Student: The target is an Acyl-CoA thioesterase from Acidobacteriota. Here is its sequence: MHGYPLVVPIQVRWRDLDPLDHVNNAVFVTYLEYARIRAWQRFLEYSRGSDVPFVVARIAIDYRRPIRLTDEVKVGVRTARVGRRSFTYEYRIEASGELAAEAESVQVLVDHAGGRTVEVPPEMRRALEEMRGDQD
The starting binder is a nanobody, numbered straight along the chain: DVQLVESGGGVVQPGGSLRLSCVASGYSLSSLTNGWYRQAPGKEREKVAHILPNGEGFYADSAKGRFTISRDESKNTVYLQMNSLRPEDTAAYYCRALDGGRYKSYWGQGTLVTVSS

Here is the predicted structure of the unmutated complex.
Amino acid sequence: MHGYPLVVPIQVRWRDLDPLDHVNNAVFVTYLEYARIRAWQRFLEYSRGSDVPFVVARIAIDYRRPIRLTDEVKVGVRTARVGRRSFTYEYRIEASGELAAEAESVQVLVDHAGGRTVEVPPEMRRALEEMRGDQD
Amino acid sequence: DVQLVESGGGVVQPGGSLRLSCVASGYSLSSLTNGWYRQAPGKEREKVAHILPNGEGFYADSAKGRFTISRDESKNTVYLQMNSLRPEDTAAYYCRALDGGRYKSYWGQGTLVTVSS
């Protein structure tokens, strides 16, 4: 998957399907979530939810093609933007080599103890910038 | 409170092996991410590998296939096994602990690795 520094395989399960034998649109969000967790582990070095210093504030998905049980599904993840207190991931979901969906998610940094937003730390900013891929 | 002490550095010929050790105190290895970083003279510090609290390891491209990060929870010690060493691996190697909740790093004093003929 060109332009994406992280590509995560997804196992489509029978229970993911709607009555039309396509992956339910809401399930796409769970594919994004899994890919996002792998990005955090690989680049931000997190493994525990209690250690994650941010919340997902927004997800947007453009559905391009249905996904079927027999499809080979992969999710590409890259950093689109790094703001002062937030960062945006971009996603590409491919089903058997074809574009199935494009998505974005916005993560906002928070101090869980204080319940307020905080700035992206310099080390984290550097790690996020390493994930931009080929989007120039 | 959090302290990291590296050891195992030294001088080795190209193609040789070394195992670095990092003894941690002030926390359990199951609670923070640990990693190995290195810095050659005149260069910026770079990641070599990290190991998550669940034990899964991740590697920089320069280390993949040659280096292995591991840990022994009973000794609260993180290891870096370095095989097939090259002159470009010459650097000071630093152990890091990451407190993910505050995104705060703790560093050891470093151990020197020299790979030369």
Every statement about structure or binding here comes out of a computer model; none of it was measured in a lab.

Student: The first candidate carries L52P in CDR2 and Y103R in CDR3. How does it compare with the starting design?

Tutor: It is predicted to bind worse, so the starting design remains the current lead. In that design, the binder's Leu52 packs against the target's Gln41 and Glu45, and its Tyr103 lies against Tyr46, Pro121, Glu123 and Met124. In the candidate, Pro52 only grazes Glu45. Arg103 lands somewhere else, against Trp40, Pro53 and Phe54, with its side chain hydrogen-bonded to the backbone of Phe54. The whole binder is modelled in a different pose, so the loss can't be pinned on either mutation.

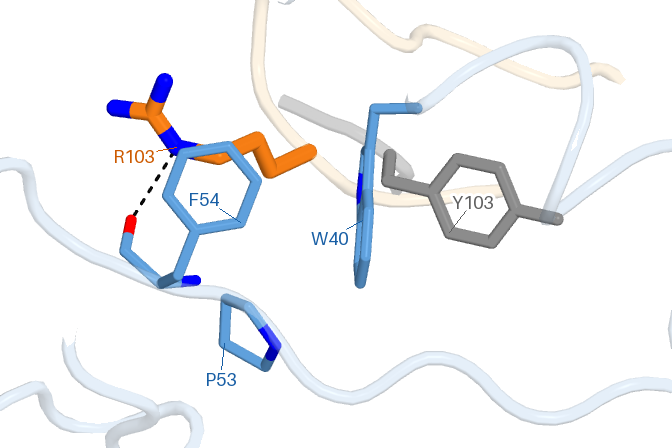
Close-up of Y103R, with the old side chain in gray, the new one in orange and the target's Trp40, Pro53 and Phe54 in blue; the old binder is laid onto the new pose. These views use one predicted model apiece and draw its polar contacts as dashes; the text goes by what most predictions agree on, which may be fewer bonds.

Student: Next is K104V, a single mutation near the end of CDR3. What does it do?

Tutor: It ranks better, and the candidate becomes the current lead. The contacts don't say why: neither Lys104 nor Val104 holds any steady contact with the target. The mutation swaps a long, charged side chain for a small greasy one beside the important Tyr103, but how that helps remains open.

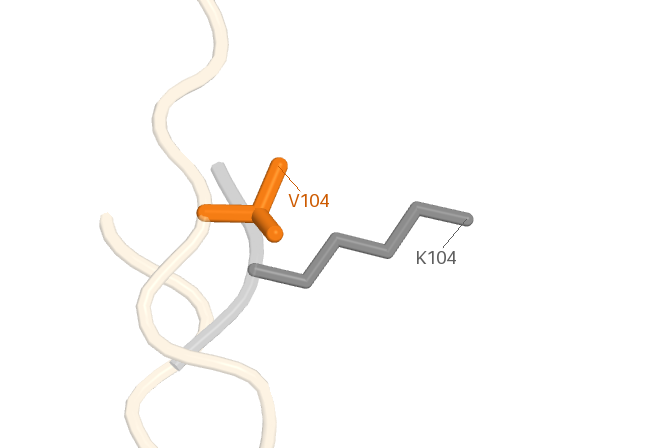
Close-up of K104V, with no target residue close enough to be drawn.

Student: With Val104 in place, what about L52K in CDR2?

Tutor: Computed binding goes down sharply, and the current lead stays. Leu52 there packs on the target's Gln41, Glu45 and Ser47. With Lys52, the model finds no placement it trusts, so there are no new contacts to read. As the only change, L52K does isolate the effect: this spot probably suits a compact, greasy side chain far better than a long, charged one.

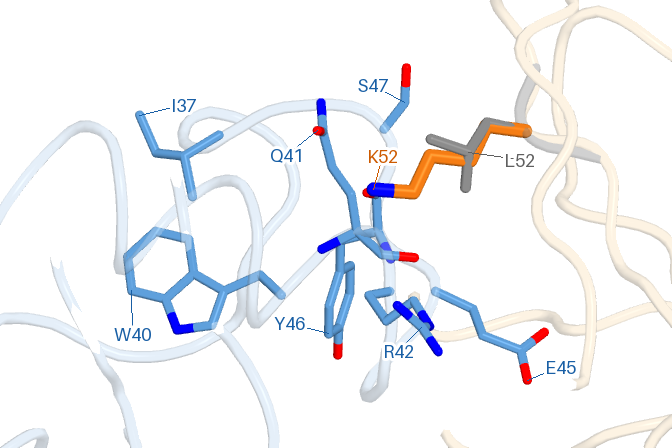
Close-up of L52K, laid onto the earlier design's pose, with the target's Ile37, Trp40, Gln41, Arg42, Glu45, Tyr46 and Ser47.

Student: The next candidate combines H50Y and L52M in CDR2 with L98M and Y103N in CDR3. Where does it rank?

Tutor: Far worse than the current lead, which is kept. Before the change, His50 packs on Arg42 and Glu45, and its side chain hydrogen-bonds to the backbone of Gln41. Leu52 packs nearby, and Leu98 lightly touches Leu44 and Glu45. Tyr103 covers Leu44, Tyr46, Pro121, Glu123 and Met124, and also bonds to the backbone of Leu44. The candidate has no dependable predicted pose. Losing the aromatic ring at 103 is a likely contributor, though four mutations at once hide each one's share.

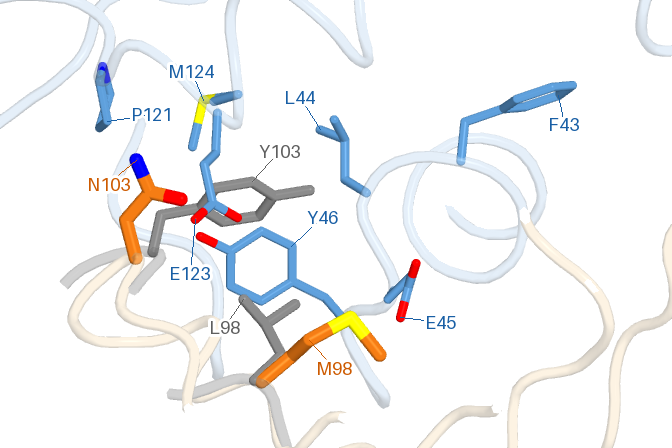
Close-up of Y103N and L98M, laid onto the earlier design's pose, with the target's Phe43, Leu44, Glu45, Tyr46, Pro121, Glu123 and Met124.

Student: Now two CDR3 mutations, L98Y and S105H. Better or worse?

Tutor: This pair is predicted to be strongly deleterious, so the lead is unchanged. Tyr98 makes only light contact with Glu45 and Tyr46. Ser105 had a hydrogen bond to the target's Glu123, while His105 has no steady contact. Damage shows elsewhere too: Thr33 no longer packs on Glu45, Arg96 loses its salt bridge with Glu123, and Gly100 loses its backbone hydrogen bond to Tyr46. Both new side chains are bulkier, which may push the loop out of place, but the two effects can't be separated.

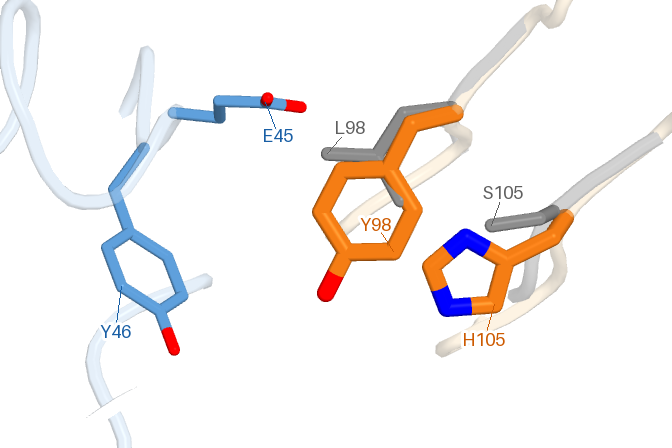
Close-up of L98Y and S105H, with the old binder laid onto the new pose and the target's Glu45 and Tyr46.

Student: What about R96H together with L98M, again in CDR3?

Tutor: The candidate is a much poorer predicted binder, and the current lead holds. Arg96 forms salt bridges with two target acids, Glu45 and Glu123. The model can't place the candidate reliably, so what His96 does is unknown. Histidine is shorter than arginine and often uncharged, so it would probably be a weaker partner for two acids. L98M may add to the harm.

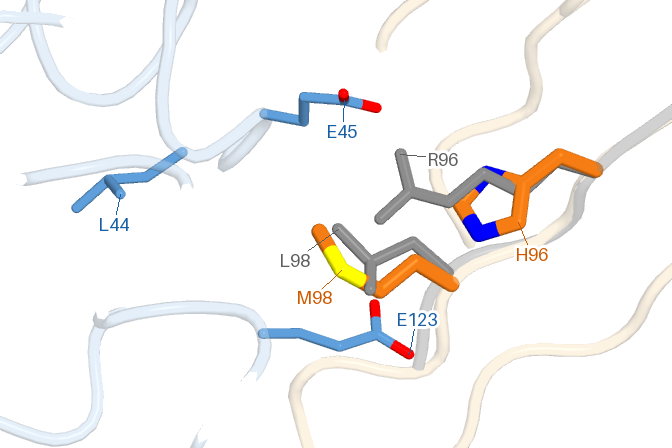
Close-up of L98M and R96H, laid onto the earlier design's pose, with the target's Leu44, Glu45 and Glu123.

Student: Next come P53I in CDR2 and G100V in CDR3. How do they fare?

Tutor: Computed binding goes up, and this candidate becomes the current lead. Pro53 already packed on the target's Ser47; Ile53 does too, and adds a hydrogen bond from its backbone. Gly100 had a backbone hydrogen bond to Tyr46. Val100 keeps it and also packs on Tyr46, plausibly because valine offers a greasy side chain where glycine has none. Both sites gain contact, so the credit stays shared.

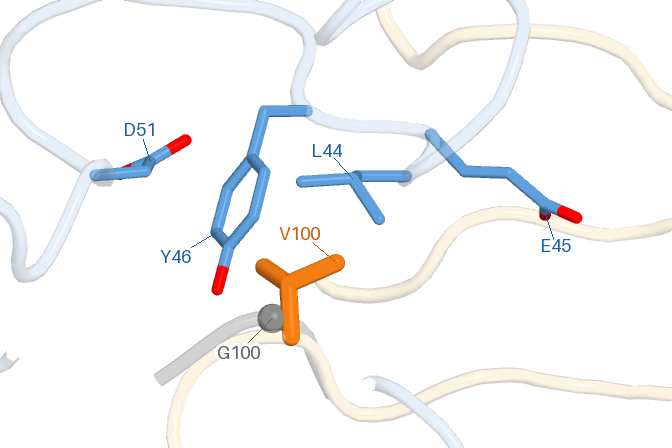
Close-up of G100V, with the target's Leu44, Glu45, Tyr46 and Asp51.

Student: On that lead, what happens with E56M in CDR2 and S105I in CDR3?

Tutor: It ranks far worse, and the lead stays put. Glu56 makes a salt bridge with the target's Arg38. Ser105 bonds to Glu123 twice over, through its backbone and through its side chain. No trustworthy pose comes out for the candidate. Methionine and isoleucine can't replace a charge or a side-chain hydrogen bond, which probably matters here, but the pair doesn't show which loss costs more.

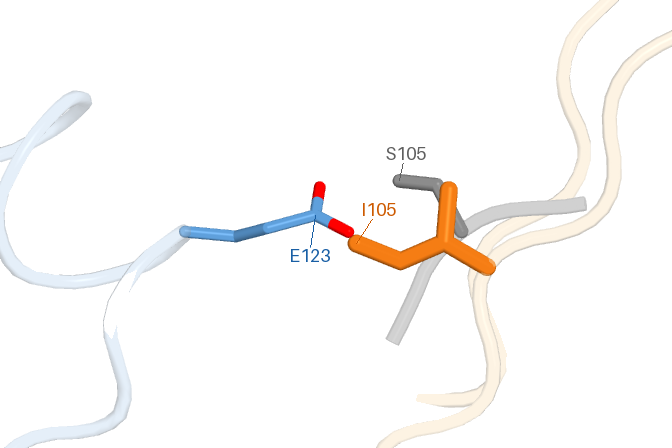
Close-up of S105I, laid onto the earlier design's pose, with the target's Glu123.

Student: Then F58W, at the end of CDR2, with Y103R in CDR3?

Tutor: That pair is predicted to bind far worse, so nothing is carried forward. Phe58 packs on the target's Gln41 and Arg42, and Tyr103 spans Leu44, Tyr46, Pro121, Glu123 and Met124. The model gives no firm position for either replacement. Trp58 is still aromatic, so the loss of Tyr103's ring may weigh more, but that is only a guess while the two travel together.

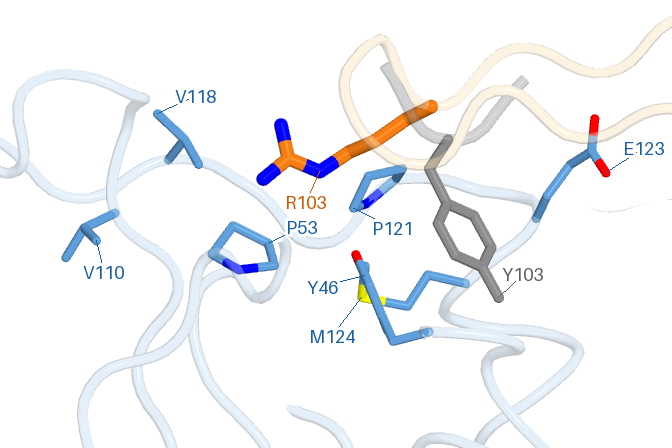
Close-up of Y103R, laid onto the earlier design's pose, with the target's Tyr46, Pro53, Val110, Val118, Pro121, Glu123 and Met124.

Student: Here is a milder-looking pair: T33S in CDR1 and S105N in CDR3. What is the prediction?

Tutor: Strongly deleterious; the current lead remains. Thr33 packs on Glu45, and Ser105 holds Glu123 through both backbone and side chain. Both replacements are polar, so the chemistry looks close to the original, yet the model loses confidence in the whole pose. The contacts don't explain so large a drop, or say which mutation is behind it.

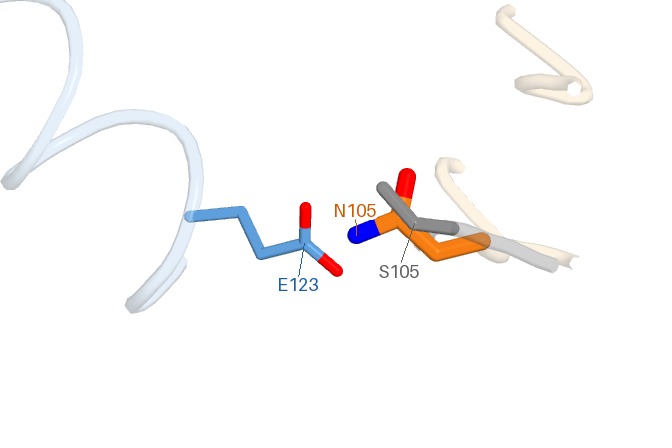
Close-up of S105N, laid onto the earlier design's pose, with the target's Glu123.

Student: What if Phe58 is stripped back with F58G, alongside L98F?

Tutor: Computed binding falls a long way, and the lead is kept. Gly58 has no steady contact, so the packing on Gln41 and Arg42 is gone, as expected when a ring is removed. Phe98 only brushes Glu45, where Leu98 packed. Nearby, His50 loses its bond to Gln41's backbone and its packing on Arg42, and Leu52 comes off Gln41. Asn54 gains contact with Ser47, and Val100 with Leu44, but these gains don't make up for the losses.

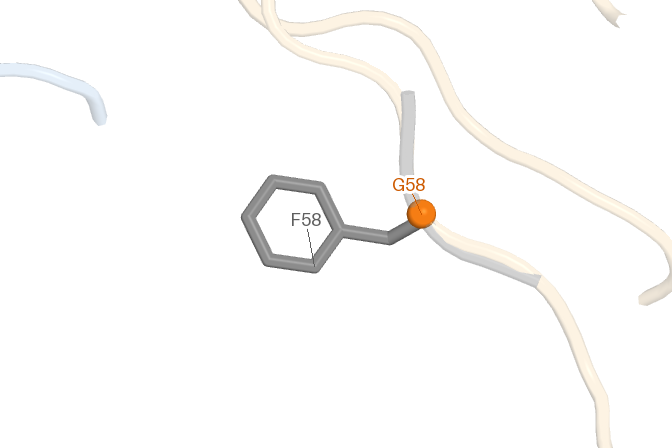
Close-up of F58G, with the old binder laid onto the new pose and no target residue close enough to be drawn.

Student: Next, four mutations: S28T, L29V and L32W in CDR1, and N54D in CDR2. Where does that candidate land?

Tutor: It ranks better and becomes the current lead. Residues 28, 29 and 32 touch nothing steadily on the target, before or after. Asn54 barely met Ser47, whereas Asp54 packs on it. Leu52 also gains packing on Tyr46, while Ile53 gives up its backbone hydrogen bond to Ser47. The visible gains sit in CDR2, but the CDR1 mutations might help indirectly, so the contacts don't settle the credit.

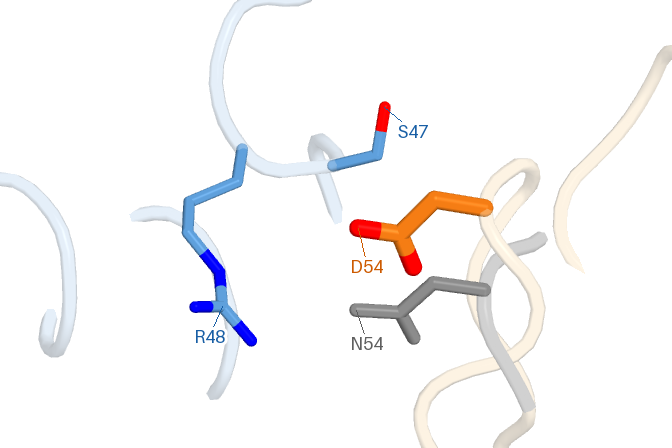
Close-up of N54D, with the target's Ser47 and Arg48.

Student: And L52I, D54S and F58S in CDR2, with V104T in CDR3?

Tutor: This one is a far poorer predicted binder, and the lead stands. Ile52 keeps Glu45 and Ser47 but loses Gln41 and Tyr46. Ser54 hardly reaches Ser47. Ser58 has no steady contact, where Phe58 packed on Arg38, Gln41 and Arg42; a small polar side chain probably can't fill in for that ring. Residue 104 just touches Glu123 either way. Leu98 also loses its packing on Glu45, although His50 gains a hydrogen bond to that residue. The blame is shared among the four.

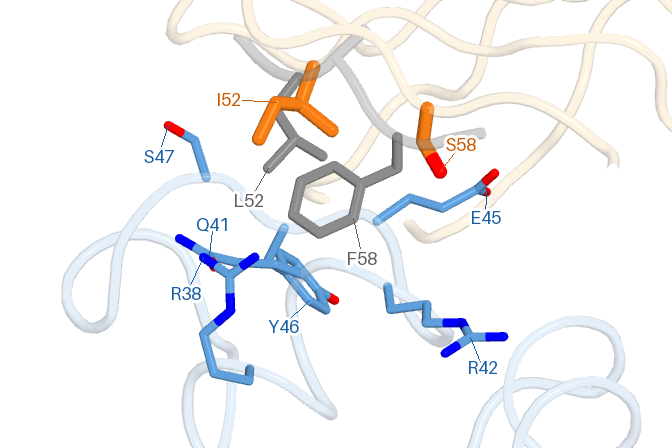
Close-up of L52I and F58S, with the target's Arg38, Gln41, Arg42, Glu45, Tyr46 and Ser47.

Student: How about H50Y and I53V in CDR2, plus L98D and Y103T in CDR3?

Tutor: Much worse by prediction, so the lead is unchanged. His50, Leu98 and Tyr103 all have real contacts to lose, while Ile53 now only skims Ser47. No reliable pose emerges for the candidate. L98D puts a negative charge where Leu98 packed on the target's Glu45, and like charges repel, so it is a reasonable suspect, though not an isolated one.

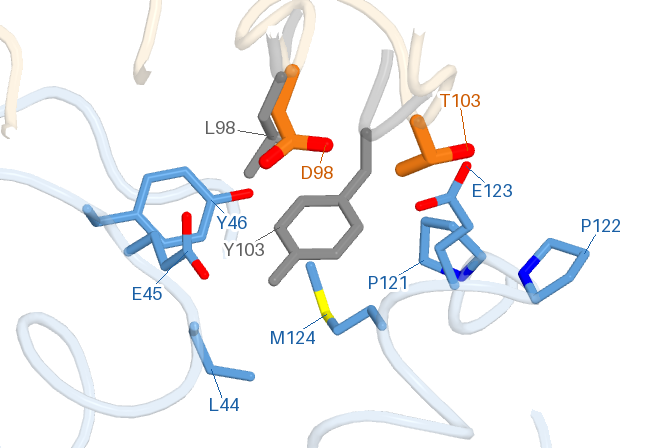
Close-up of Y103T and L98D, laid onto the earlier design's pose, with the target's Leu44, Glu45, Tyr46, Pro121, Pro122, Glu123 and Met124.

Student: G101R is a single mutation in CDR3. Does it change anything?

Tutor: It is predicted to be neutral, and the current lead is kept. Gly101 has no steady contact with the target, and neither does Arg101. A large charged side chain seems to be tolerated here, probably because it isn't pressed against the target.

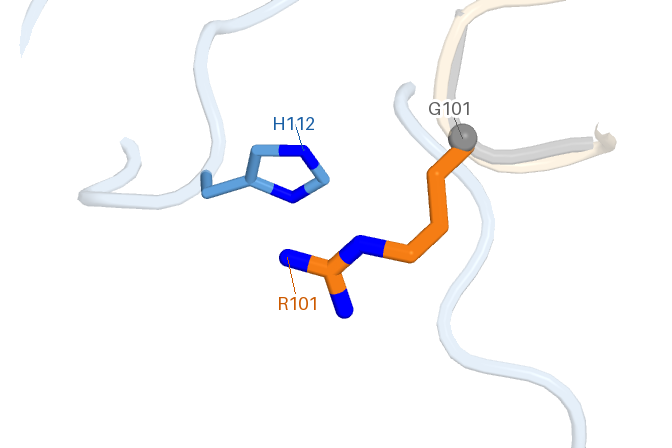
Close-up of G101R, with the target's His112.

Student: And L98G, also on its own?

Tutor: Computed binding drops sharply, and the lead remains. Leu98 packs on the target's Glu45; glycine has no side chain to do that, and the model no longer finds a convincing pose. Since nothing else changes, this candidate shows that the leucine itself matters in the predictions.

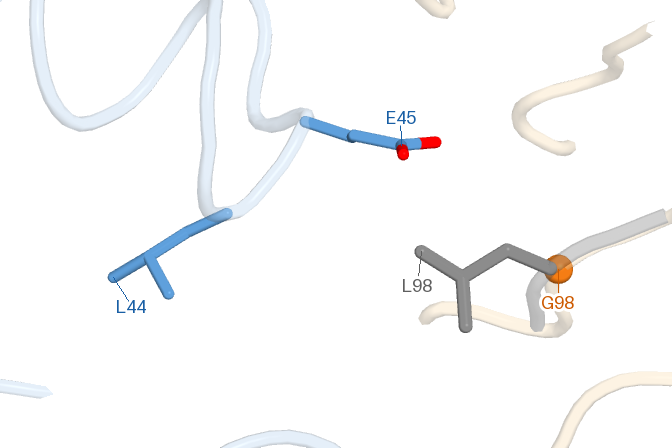
Close-up of L98G, laid onto the earlier design's pose, with the target's Leu44 and Glu45.

Student: So which design is the overall best?

Tutor: The lead that has stood since the four-mutation candidate with N54D. It differs from the start by S28T, L29V, L32W, P53I, N54D, G100V and K104V, and is predicted to bind far better. Its sequence is: DVQLVESGGGVVQPGGSLRLSCVASGYTVSSWTNGWYRQAPGKEREKVAHILIDGEGFYADSAKGRFTISRDESKNTVYLQMNSLRPEDTAAYYCRALDVGRYVSYWGQGTLVTVSS

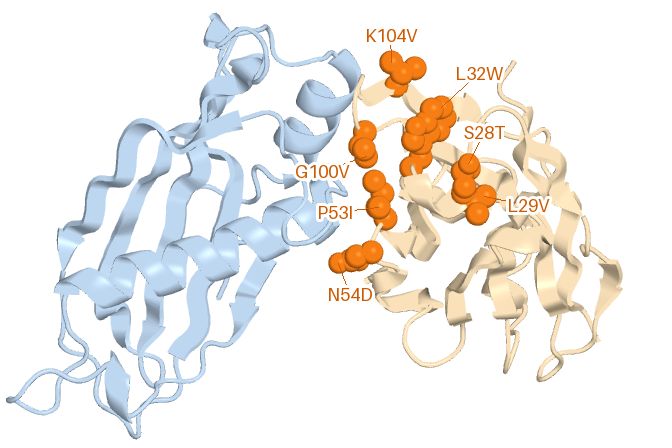
The whole final complex, with the target in pale blue, the binder in pale orange, and the side chains that differ from the start as orange spheres.

Student: What does this target want from a binder, then?

Tutor: The predictions favor greasy packing ringed by matched charges. The clearest lessons come from single mutations: keep leucine at 52, not lysine, and leucine at 98, not glycine. Larger or charged residues at 98 also fail, though always alongside other mutations.

Around them, aromatic rings seem to suit 58, against Arg38, Gln41 and Arg42, and 103, against the patch from Leu44 to Met124. Charges should be matched: Arg96 and Lys47 face target acids, and Glu56 faces Arg38. His50, Thr33 and Ser105 add hydrogen bonds, and every candidate that changes one of them ranks far worse. Those changes all came in combinations, so each residue's own weight is uncertain.

Small gains look available at the edges, with valine at 100 against Tyr46 and aspartate at 54 against Ser47, though neither was tested alone. Valine at 104 does help alone, for reasons the contacts don't show, and 101 appears free to vary. What to avoid is trading the central leucines, rings or charged partners for side chains that can't do the same job.